The starting design is a 117-residue nanobody paired with a deazaflavin-dependent oxidoreductase, of the nitroreductase family, from an unclassified Mycobacterium. It has no reliably modelled position on this target.

Target sequence: MAGSKYWYTALLRHTGRRSGKSYATPLMAMRVRDGFLIALPYGTNVDWLRNVQVAGRASLQLRGQTYEVADPVIVDPATALPQLSATMRNAIRWLGVKNYLKLRRASTAITSAPGFPFDSA

Starting nanobody: EVQLVESGGGLVQTGGSLRLSCTASGSISSLNVMGWYRQVPGTQYELVAGIKSSGNTRYEDSVKGRFTISRDNAKNTLYLQMNSLKPEDTGMYYCAGIDKSTQSWSWGQGTQVTVSS

In silico complex, binder last:
């Protein structure tokens, strides 16, 4: 049910700004050249968004891949829509979304295997 | 979390009709925007029709006049009446909803619609 057949659905992992607990929120995330856009059809007053804004970073899982994301910025449709493909714009235009969250893909993920470098490629 | 289950798909001849249903495991009142999406495998999802809790609807241009979306909050069910079906309407149809407070998405498992020529 979950996973590969719901390519719009991303899992955003964020840390509660008061609790310190980890949370995961399924969201519609749209890949763009330098990161992701998330539509906010009900505005910006939601807890997961505030958690991301306070931390300045989050983890986003989309189509089985995990991305570290940073620098959350709220942008308007004039900024967001040109970054989307025509197909994706048409899929979300009907929602009448006034706000989007832009998240930049962080430049470097930390490698987990420092003791065995692979150099033959 | 609200679980969505689609039903009503099947094989139908060109010009025929089908009615899709999407039943929620809980109240759909928290899902203020709901819709039907479709996909031919290997392609992106495309919006077919959407409905807000206000009653406002929106349709993909290719289905206007042929498809009607509706919701019954008392039965926690979303419907799509599909008339005058064409082979290009063939695909897997998914019900989706957006939670107002979290803005998280819920999706169903899909129901297959196949329109033979």
């Amino acid at each position: 049910m979950a996973g590969s057949k719901y390519w719009y659905t991303a899992l955003l992992r964020h840390t509660g700004r008061r609790s310190g607990k980890s949370y995961a929120t399924p969201l519609m995330a749209m890949r763009v050249r330098d990161g992701f856009l998330i539509a906010l059809p009900y505005g910006t007053n939601v807890d997961w968004l505030r958690n991301v804004q306070v931390a300045g970073r989050a983890s986003l899982q989309l189509r089985g891949q995990t991305y570290e994301v940073a620098d959350p910025v709220i942008v308007d449709p004039a900024t967001a829509l040109p970054q989307l493909s025509a197909t994706m714009r048409n899929a979300i235009r009907w929602l009448g979304v006034k706000n989007y969250l832009k998240l930049r893909r962080a430049s470097t993920a930390i490698t987990s295997a420092p003791g065995f470098p692979f150099d033959s490629a | 979390e609200v679980q969505l289950v689609e039903s009503g798909g099947g094989l139908v001849q060109t010009g025929g009709s089908l009615r899709l249903s999407c039943t929620a495991s809980g109240s759909i009142s928290s899902l203020n925007v709901m819709g039907w999406y479709r996909q031919v495998p290997g392609t992106q999802y495309e919006l077919v029709a959407g409905i807000k809790s206000s009653g406002n609807t929106r349709y993909e241009d290719s289905v206007k006049g042929r498809f009607t979306i509706s919701r019954d909050n008392a039965k926690n069910t979303l419907y799509l009446q599909m008339n005058s079906l064409k082979p290009e309407d063939t695909g897997m149809y998914y019900c989706a909803g957006i939670d107002k407070s979290t803005q998280s998405w819920s999706w169903g498992q899909g129901t297959q619609v196949t329109v033979s020529s």

All structures and effects on binding here are computed, reflecting how a structure prediction model judges the interface, and none is measured. Residues are numbered sequentially along each chain, without an antibody numbering scheme. Every mutation is made in the nanobody, and each trial is compared with the incumbent, the best design so far.

Problem: What happens on changing serine 101 to leucine in CDR3? With the complex unresolved, the serine has no known partner.

Solution: The mutation is predicted to be neutral. The nanobody still has no convincing placement, so there are no contacts to interpret.

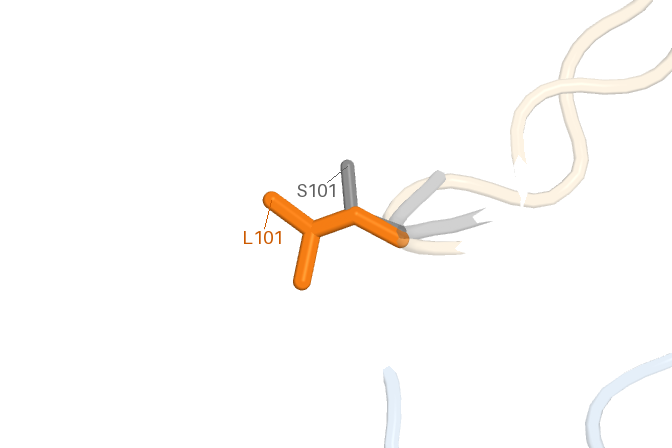
Serine 101 to leucine, with the old side chain gray and the new one orange; target residues, blue in these close-ups, are too distant to appear here. In every panel, a dashed line is a polar contact in that particular model; the description keeps to bonds found in a majority of the models.

Problem: How about valine 33 to proline in CDR1, another position with no assignable contacts?

Solution: This is predicted to be beneficial, and it becomes the incumbent. A credible complex emerges, with Pro33 against the target's Trp94 and Leu95. Its nonpolar ring may fit this greasy helical patch better than valine, which branches close to the backbone.

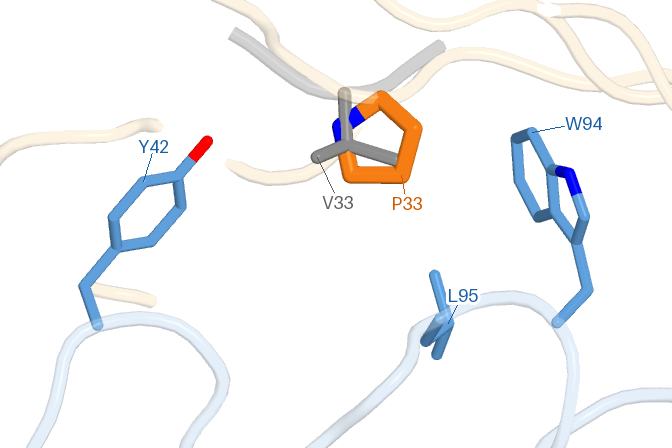
Valine 33 to proline, with target residues Tyr42, Trp94 and Leu95.

Problem: In CDR3, Ser104 rests on the target's Pro26. What does serine 104 to glycine do?

Solution: The result is inferior by the score, and the placement becomes uncertain. Glycine removes the side chain and frees the backbone, which may unsettle the loop beside the target's strand.

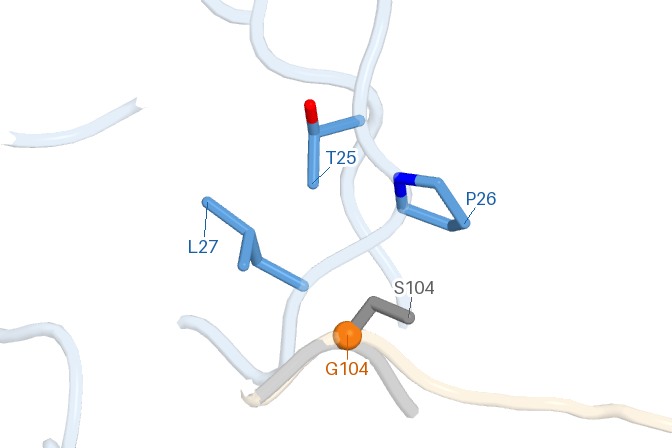
Serine 104 to glycine, with target residues Thr25, Pro26 and Leu27.

Problem: What follows from combining isoleucine 51 to tryptophan, glutamine 103 to phenylalanine and serine 104 to valine? Ile51, in CDR2, grazes the target's Trp94, and Ser104 meets its Pro26. Gln103 lies against the target's Leu40, Tyr42 and Val46, and hydrogen bonds to the backbone of Tyr42 and Gly43.

Solution: The set is computed to be strongly unfavorable, leaving no dependable binding mode. Phenylalanine cannot make glutamine's side-chain hydrogen bonds, a plausible cost, but no single mutation can be blamed.

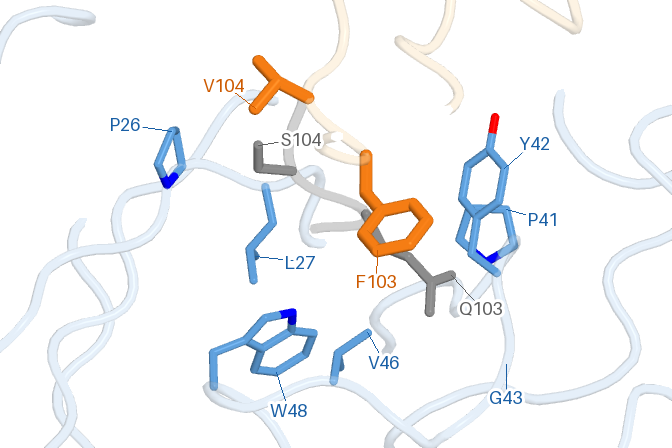
Glutamine 103 to phenylalanine and serine 104 to valine, near target residues including Pro26, Tyr42, Gly43 and Val46.

Problem: Lys100 of CDR3 lies along the target's Tyr42. How does lysine 100 to histidine fare?

Solution: It is predicted to be deleterious. His100 still touches Tyr42, and the binder's Leu47 and Ile98 pick up the target's Trp94 and Leu95, respectively, but binder Asn56 loses its hydrogen bond to Trp94. Lysine's long, positively charged side chain may suit the aromatic ring better.

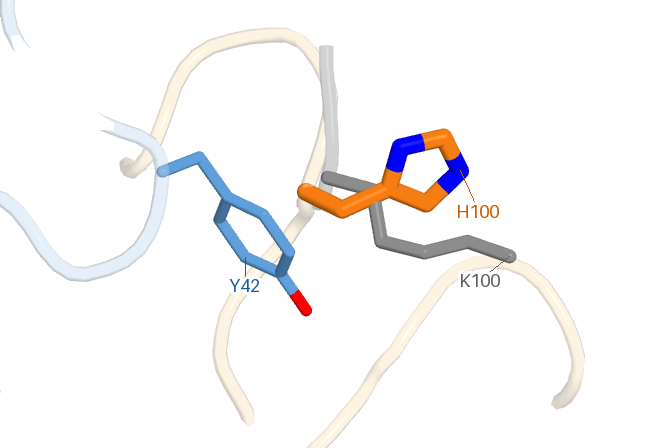
Lysine 100 to histidine, with target residue Tyr42.

Problem: What about proline 33 to leucine, where the proline contacts the target's Trp94 and Leu95?

Solution: The swap is predicted to be tolerated, with no clear gain, so proline stays. Leu33 keeps both partners as the nanobody shifts. Binder Ile98 reaches the target's Tyr42, while binder Asn32 loses its backbone hydrogen bond to that residue. Nonpolar fit seems to matter more here than proline's rigidity.

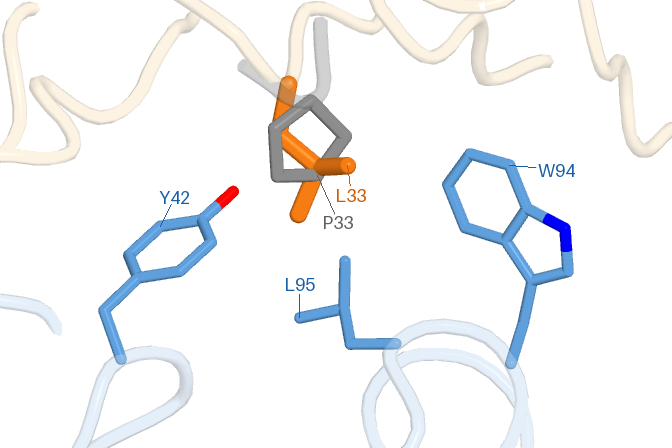
Proline 33 to leucine, with target residues Tyr42, Trp94 and Leu95.

Problem: What is the effect of serine 104 to phenylalanine, at the contact with the target's Pro26?

Solution: The prediction is severely damaging, and the nanobody no longer docks convincingly. Aromatic rings often stack well on proline, but a broad, rigid ring may be hard to accommodate at this spot.

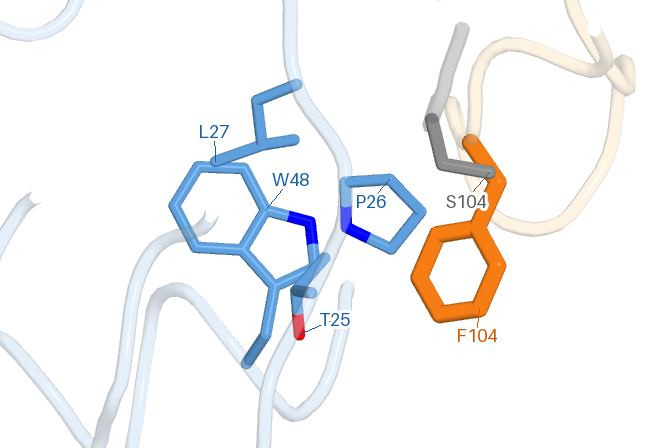
Serine 104 to phenylalanine, with target residues Thr25, Pro26, Leu27 and Trp48.

Problem: How do isoleucine 51 to leucine, isoleucine 98 to valine and threonine 102 to isoleucine behave together? Ile51 brushes the target's Trp94. In CDR3, Ile98 sits on the target's Pro41, and the backbone of Thr102 hydrogen bonds to its Trp48.

Solution: This design is far inferior by the score and has no trustworthy placement. The mutations look modest, yet shortening Ile98 or removing the Thr102 hydroxyl could disturb CDR3. Their effects cannot be separated from the change at position 51.

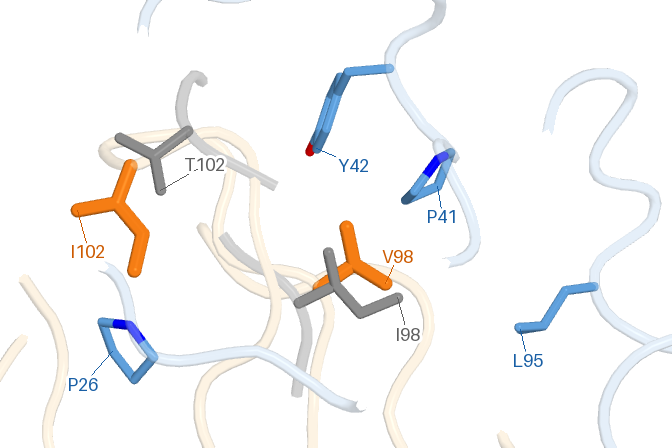
Isoleucine 98 to valine and threonine 102 to isoleucine, with target residues Pro26, Pro41, Tyr42 and Leu95.

Problem: What does serine 104 to aspartate do where the serine meets the target's Pro26?

Solution: It is computed to be highly unfavorable, and the complex again becomes uncertain. A negative charge on a short side chain may sit poorly near the strand's backbone carbonyl oxygens.

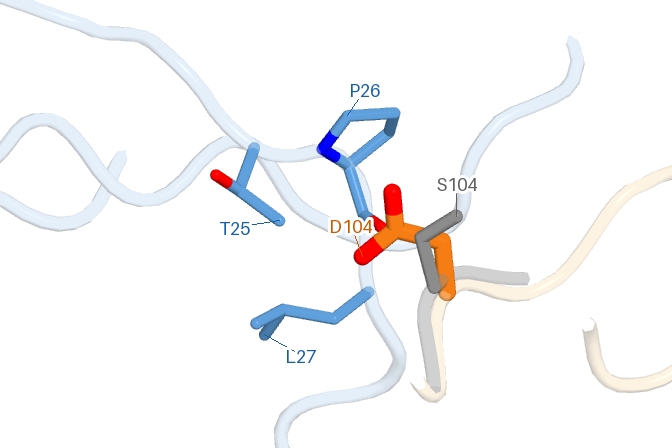
Serine 104 to aspartate, with target residues Thr25, Pro26 and Leu27.

Problem: Asn32 in CDR1 hydrogen bonds to the target's Tyr42 through both backbone and side chain. What comes of asparagine 32 to glutamate?

Solution: The predicted effect is neutral, and the incumbent stands. Glu32 keeps only the backbone bond, suggesting that the side-chain bond contributes little.

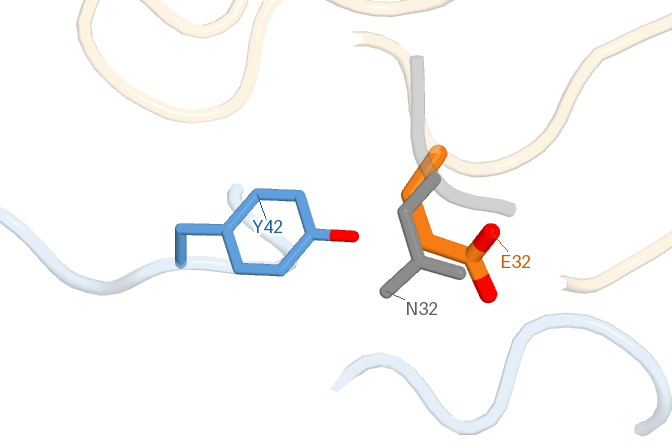
Asparagine 32 to glutamate, with target residue Tyr42.

Problem: How does arginine 58 to tyrosine play out in CDR2, where the arginine leans on the target's Trp94?

Solution: It is predicted to be strongly advantageous and gives a new incumbent. Tyr58 covers the target's Asn90 and Ala91 as well as Trp94, probably because its broad ring fits the helix surface. The nanobody also shifts. Its framework residues Tyr37, Val40 and Thr43 gain the target's Met28, Tyr6 and Arg63, respectively, while binder Trp107 leaves target Trp7. Some of the benefit may come from this reseating.

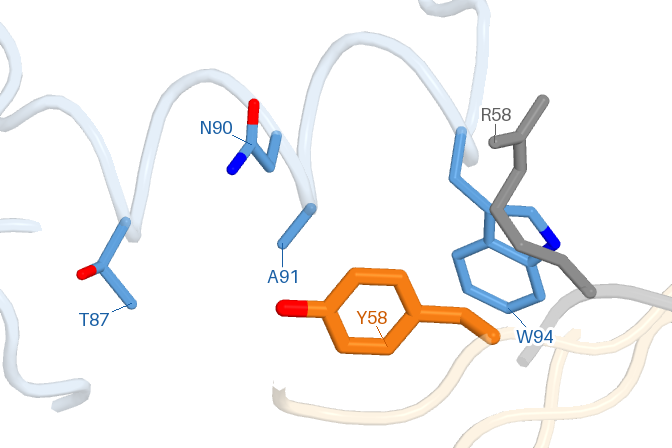
Arginine 58 to tyrosine, with target residues Thr87, Asn90, Ala91 and Trp94.

Problem: What happens with lysine 100 to leucine, at the contact with the target's Tyr42?

Solution: A large deleterious effect is predicted. Leu100 still meets Tyr42, so the contacts alone do not explain it. Leucine and histidine both lack lysine's reach and dependable positive charge, which could support a cation–π interaction with the ring.

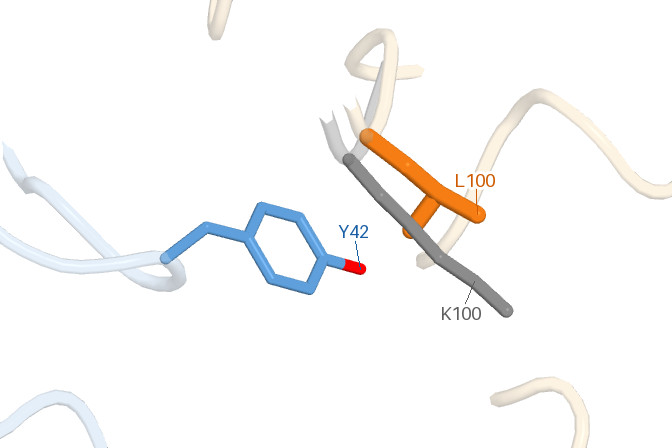
Lysine 100 to leucine, with target residue Tyr42.

Problem: Tyr58 spans the target's Asn90, Ala91 and Trp94. What does tyrosine 58 to histidine change?

Solution: By the score, it is markedly inferior. His58 holds only Trp94, and the nanobody moves. Binder Gln39, Tyr45 and Leu47 gain the target's Trp7, Tyr8 and Ala91, respectively, but binder Tyr37, Val40 and Thr43 lose its Trp7, Tyr6 and Arg63. The smaller, more polar ring apparently cannot cover the helix as tyrosine does.

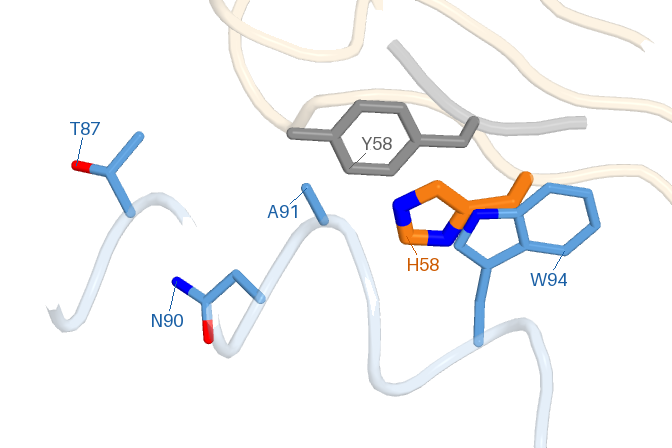
Tyrosine 58 to histidine, with target residues Thr87, Asn90, Ala91 and Trp94.

Problem: What is the joint effect of glycine 50 to phenylalanine, isoleucine 98 to valine and serine 104 to alanine? Gly50, in CDR2, only skims the target's Trp94, while Ile98 and Ser104 rest on its Pro41 and Pro26.

Solution: The combination is computed to be unfavorable. Phe50 engages the target's Trp94 and Leu95, Ala104 retains Pro26, and Val98 hardly reaches Pro41. Binder Tyr58 gains a hydrogen bond to the backbone of target Ala91, but binder Pro33 loses Trp94, and binder Tyr45 and Leu47 lose target Trp7. The new ring may displace useful packing, though this trial cannot isolate the cause.

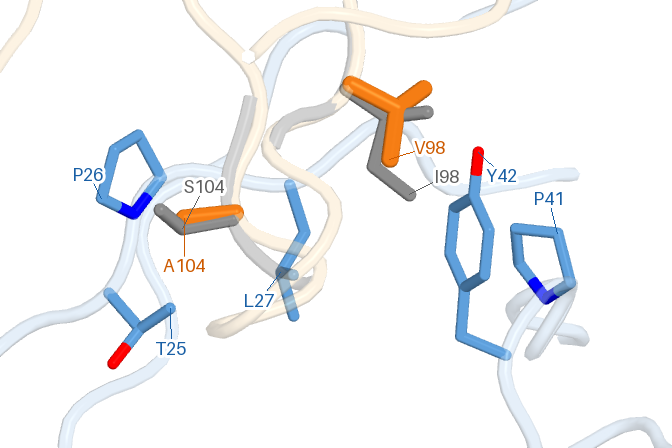
Serine 104 to alanine and isoleucine 98 to valine, near target residues including Pro26, Pro41 and Tyr42.

Problem: In CDR2, Lys52 lies against the target's Trp94 and Leu95 and hydrogen bonds to the backbone of both. How does lysine 52 to arginine compare?

Solution: It is predicted to be very damaging. Arg52 keeps the hydrogen bonds and the Leu95 contact but stops packing against Trp94. As the nanobody shifts, its Leu47 gains Trp94, while its Val40 and Gln44 lose target Tyr6 and its Thr43 loses target Arg63. The larger charged group may satisfy the helix end only by pulling the framework out of place.

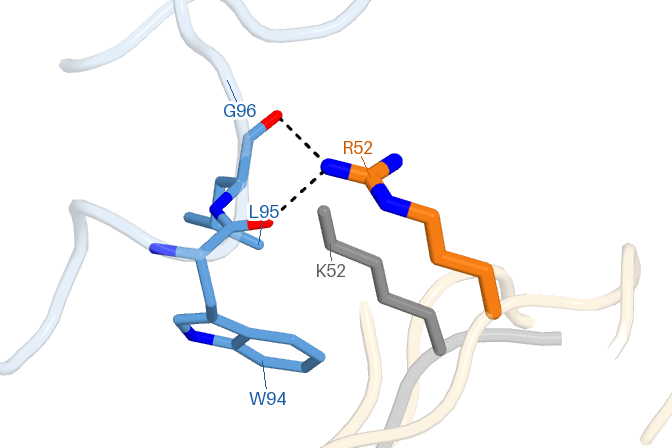
Lysine 52 to arginine, with target residues Trp94, Leu95 and Gly96.

Problem: And lysine 52 to isoleucine, at that same site of packing and hydrogen bonding with the target's Trp94 and Leu95?

Solution: This too is computed to be sharply unfavorable. Ile52 touches only Trp94 and cannot replace the hydrogen bonds. Binder Pro33 and Asn56 lose their interactions with Trp94, and binder Tyr45 loses target Trp7. The site seems to need both lysine's slender chain and its compact charged tip.

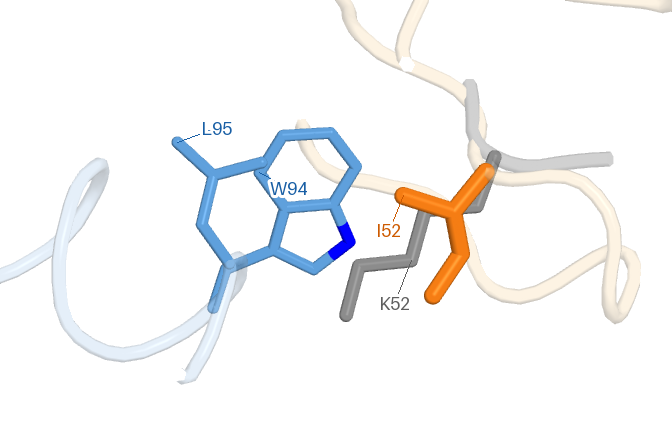
Lysine 52 to isoleucine, with target residues Trp94 and Leu95.

Problem: What results from asparagine 32 to aspartate, aspartate 99 to asparagine and serine 104 to arginine? Asn32 hydrogen bonds to the target's Tyr42, Asp99 in CDR3 just grazes that tyrosine, and Ser104 sits on the target's Pro26.

Solution: The trio is predicted to be beneficial and becomes the incumbent. Asp32 and Asn99 preserve their predecessors' contacts. Arg104 lies along the target's Thr25 and Pro26 and hydrogen bonds to the backbone of its Ala24. A flexible hydrogen bond donor may suit this strand where phenylalanine and aspartate did not, but arginine was never tried alone, so the credit stays with the set.

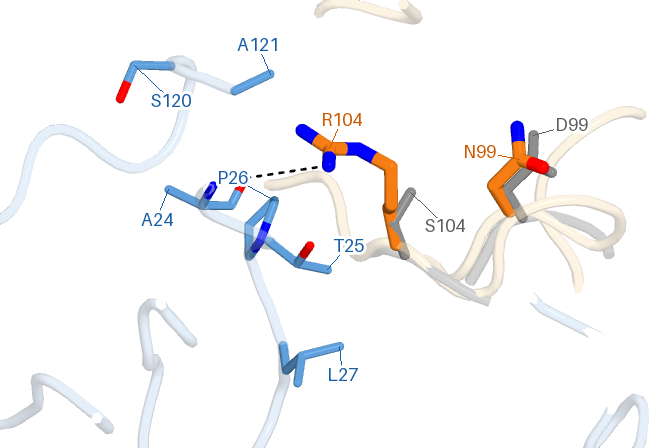
Serine 104 to arginine and aspartate 99 to asparagine, near target residues including Ala24, Thr25, Pro26 and Leu27.

That design is the best overall. It carries Asp32, Pro33, Tyr58, Asn99 and Arg104, has a confidently modelled interface, and is far superior to the start by the score.

Final nanobody: EVQLVESGGGLVQTGGSLRLSCTASGSISSLDPMGWYRQVPGTQYELVAGIKSSGNTYYEDSVKGRFTISRDNAKNTLYLQMNSLKPEDTGMYYCAGINKSTQRWSWGQGTQVTVSS

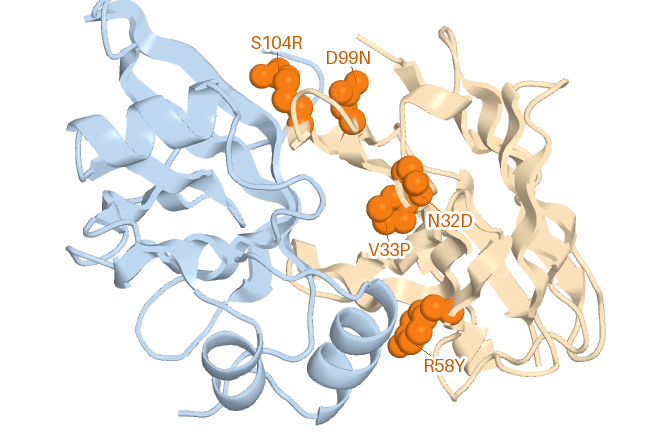
The final complex, with the target pale blue, the binder pale orange and side chains that differ from the start as orange spheres.

On the target's helix from Asn90 to Leu95, the predictions favor a broad tyrosine ring at binder position 58, proline or leucine at 33, and lysine at 52 to bond with the backbone. Around the target's Pro41 and Tyr42, they favor lysine at 100. The best design also keeps Ile98 and the hydrogen bonding of Thr102 and Gln103, though these were changed only in combinations. Position 32 is more forgiving, accepting an amide or an acid.

Along the target's strand from Ala24 to Met28, the favored design places Arg104 beside the backbone-paired Trp105. Its framework, notably Tyr37 and residues 40 to 47, covers the target's Tyr6 to Thr9 and Arg63. The predictions argue against replacing either lysine, putting histidine at 58, or using glycine, phenylalanine or aspartate at 104. They also caution against mutations that keep local contacts while pulling the framework off this patch.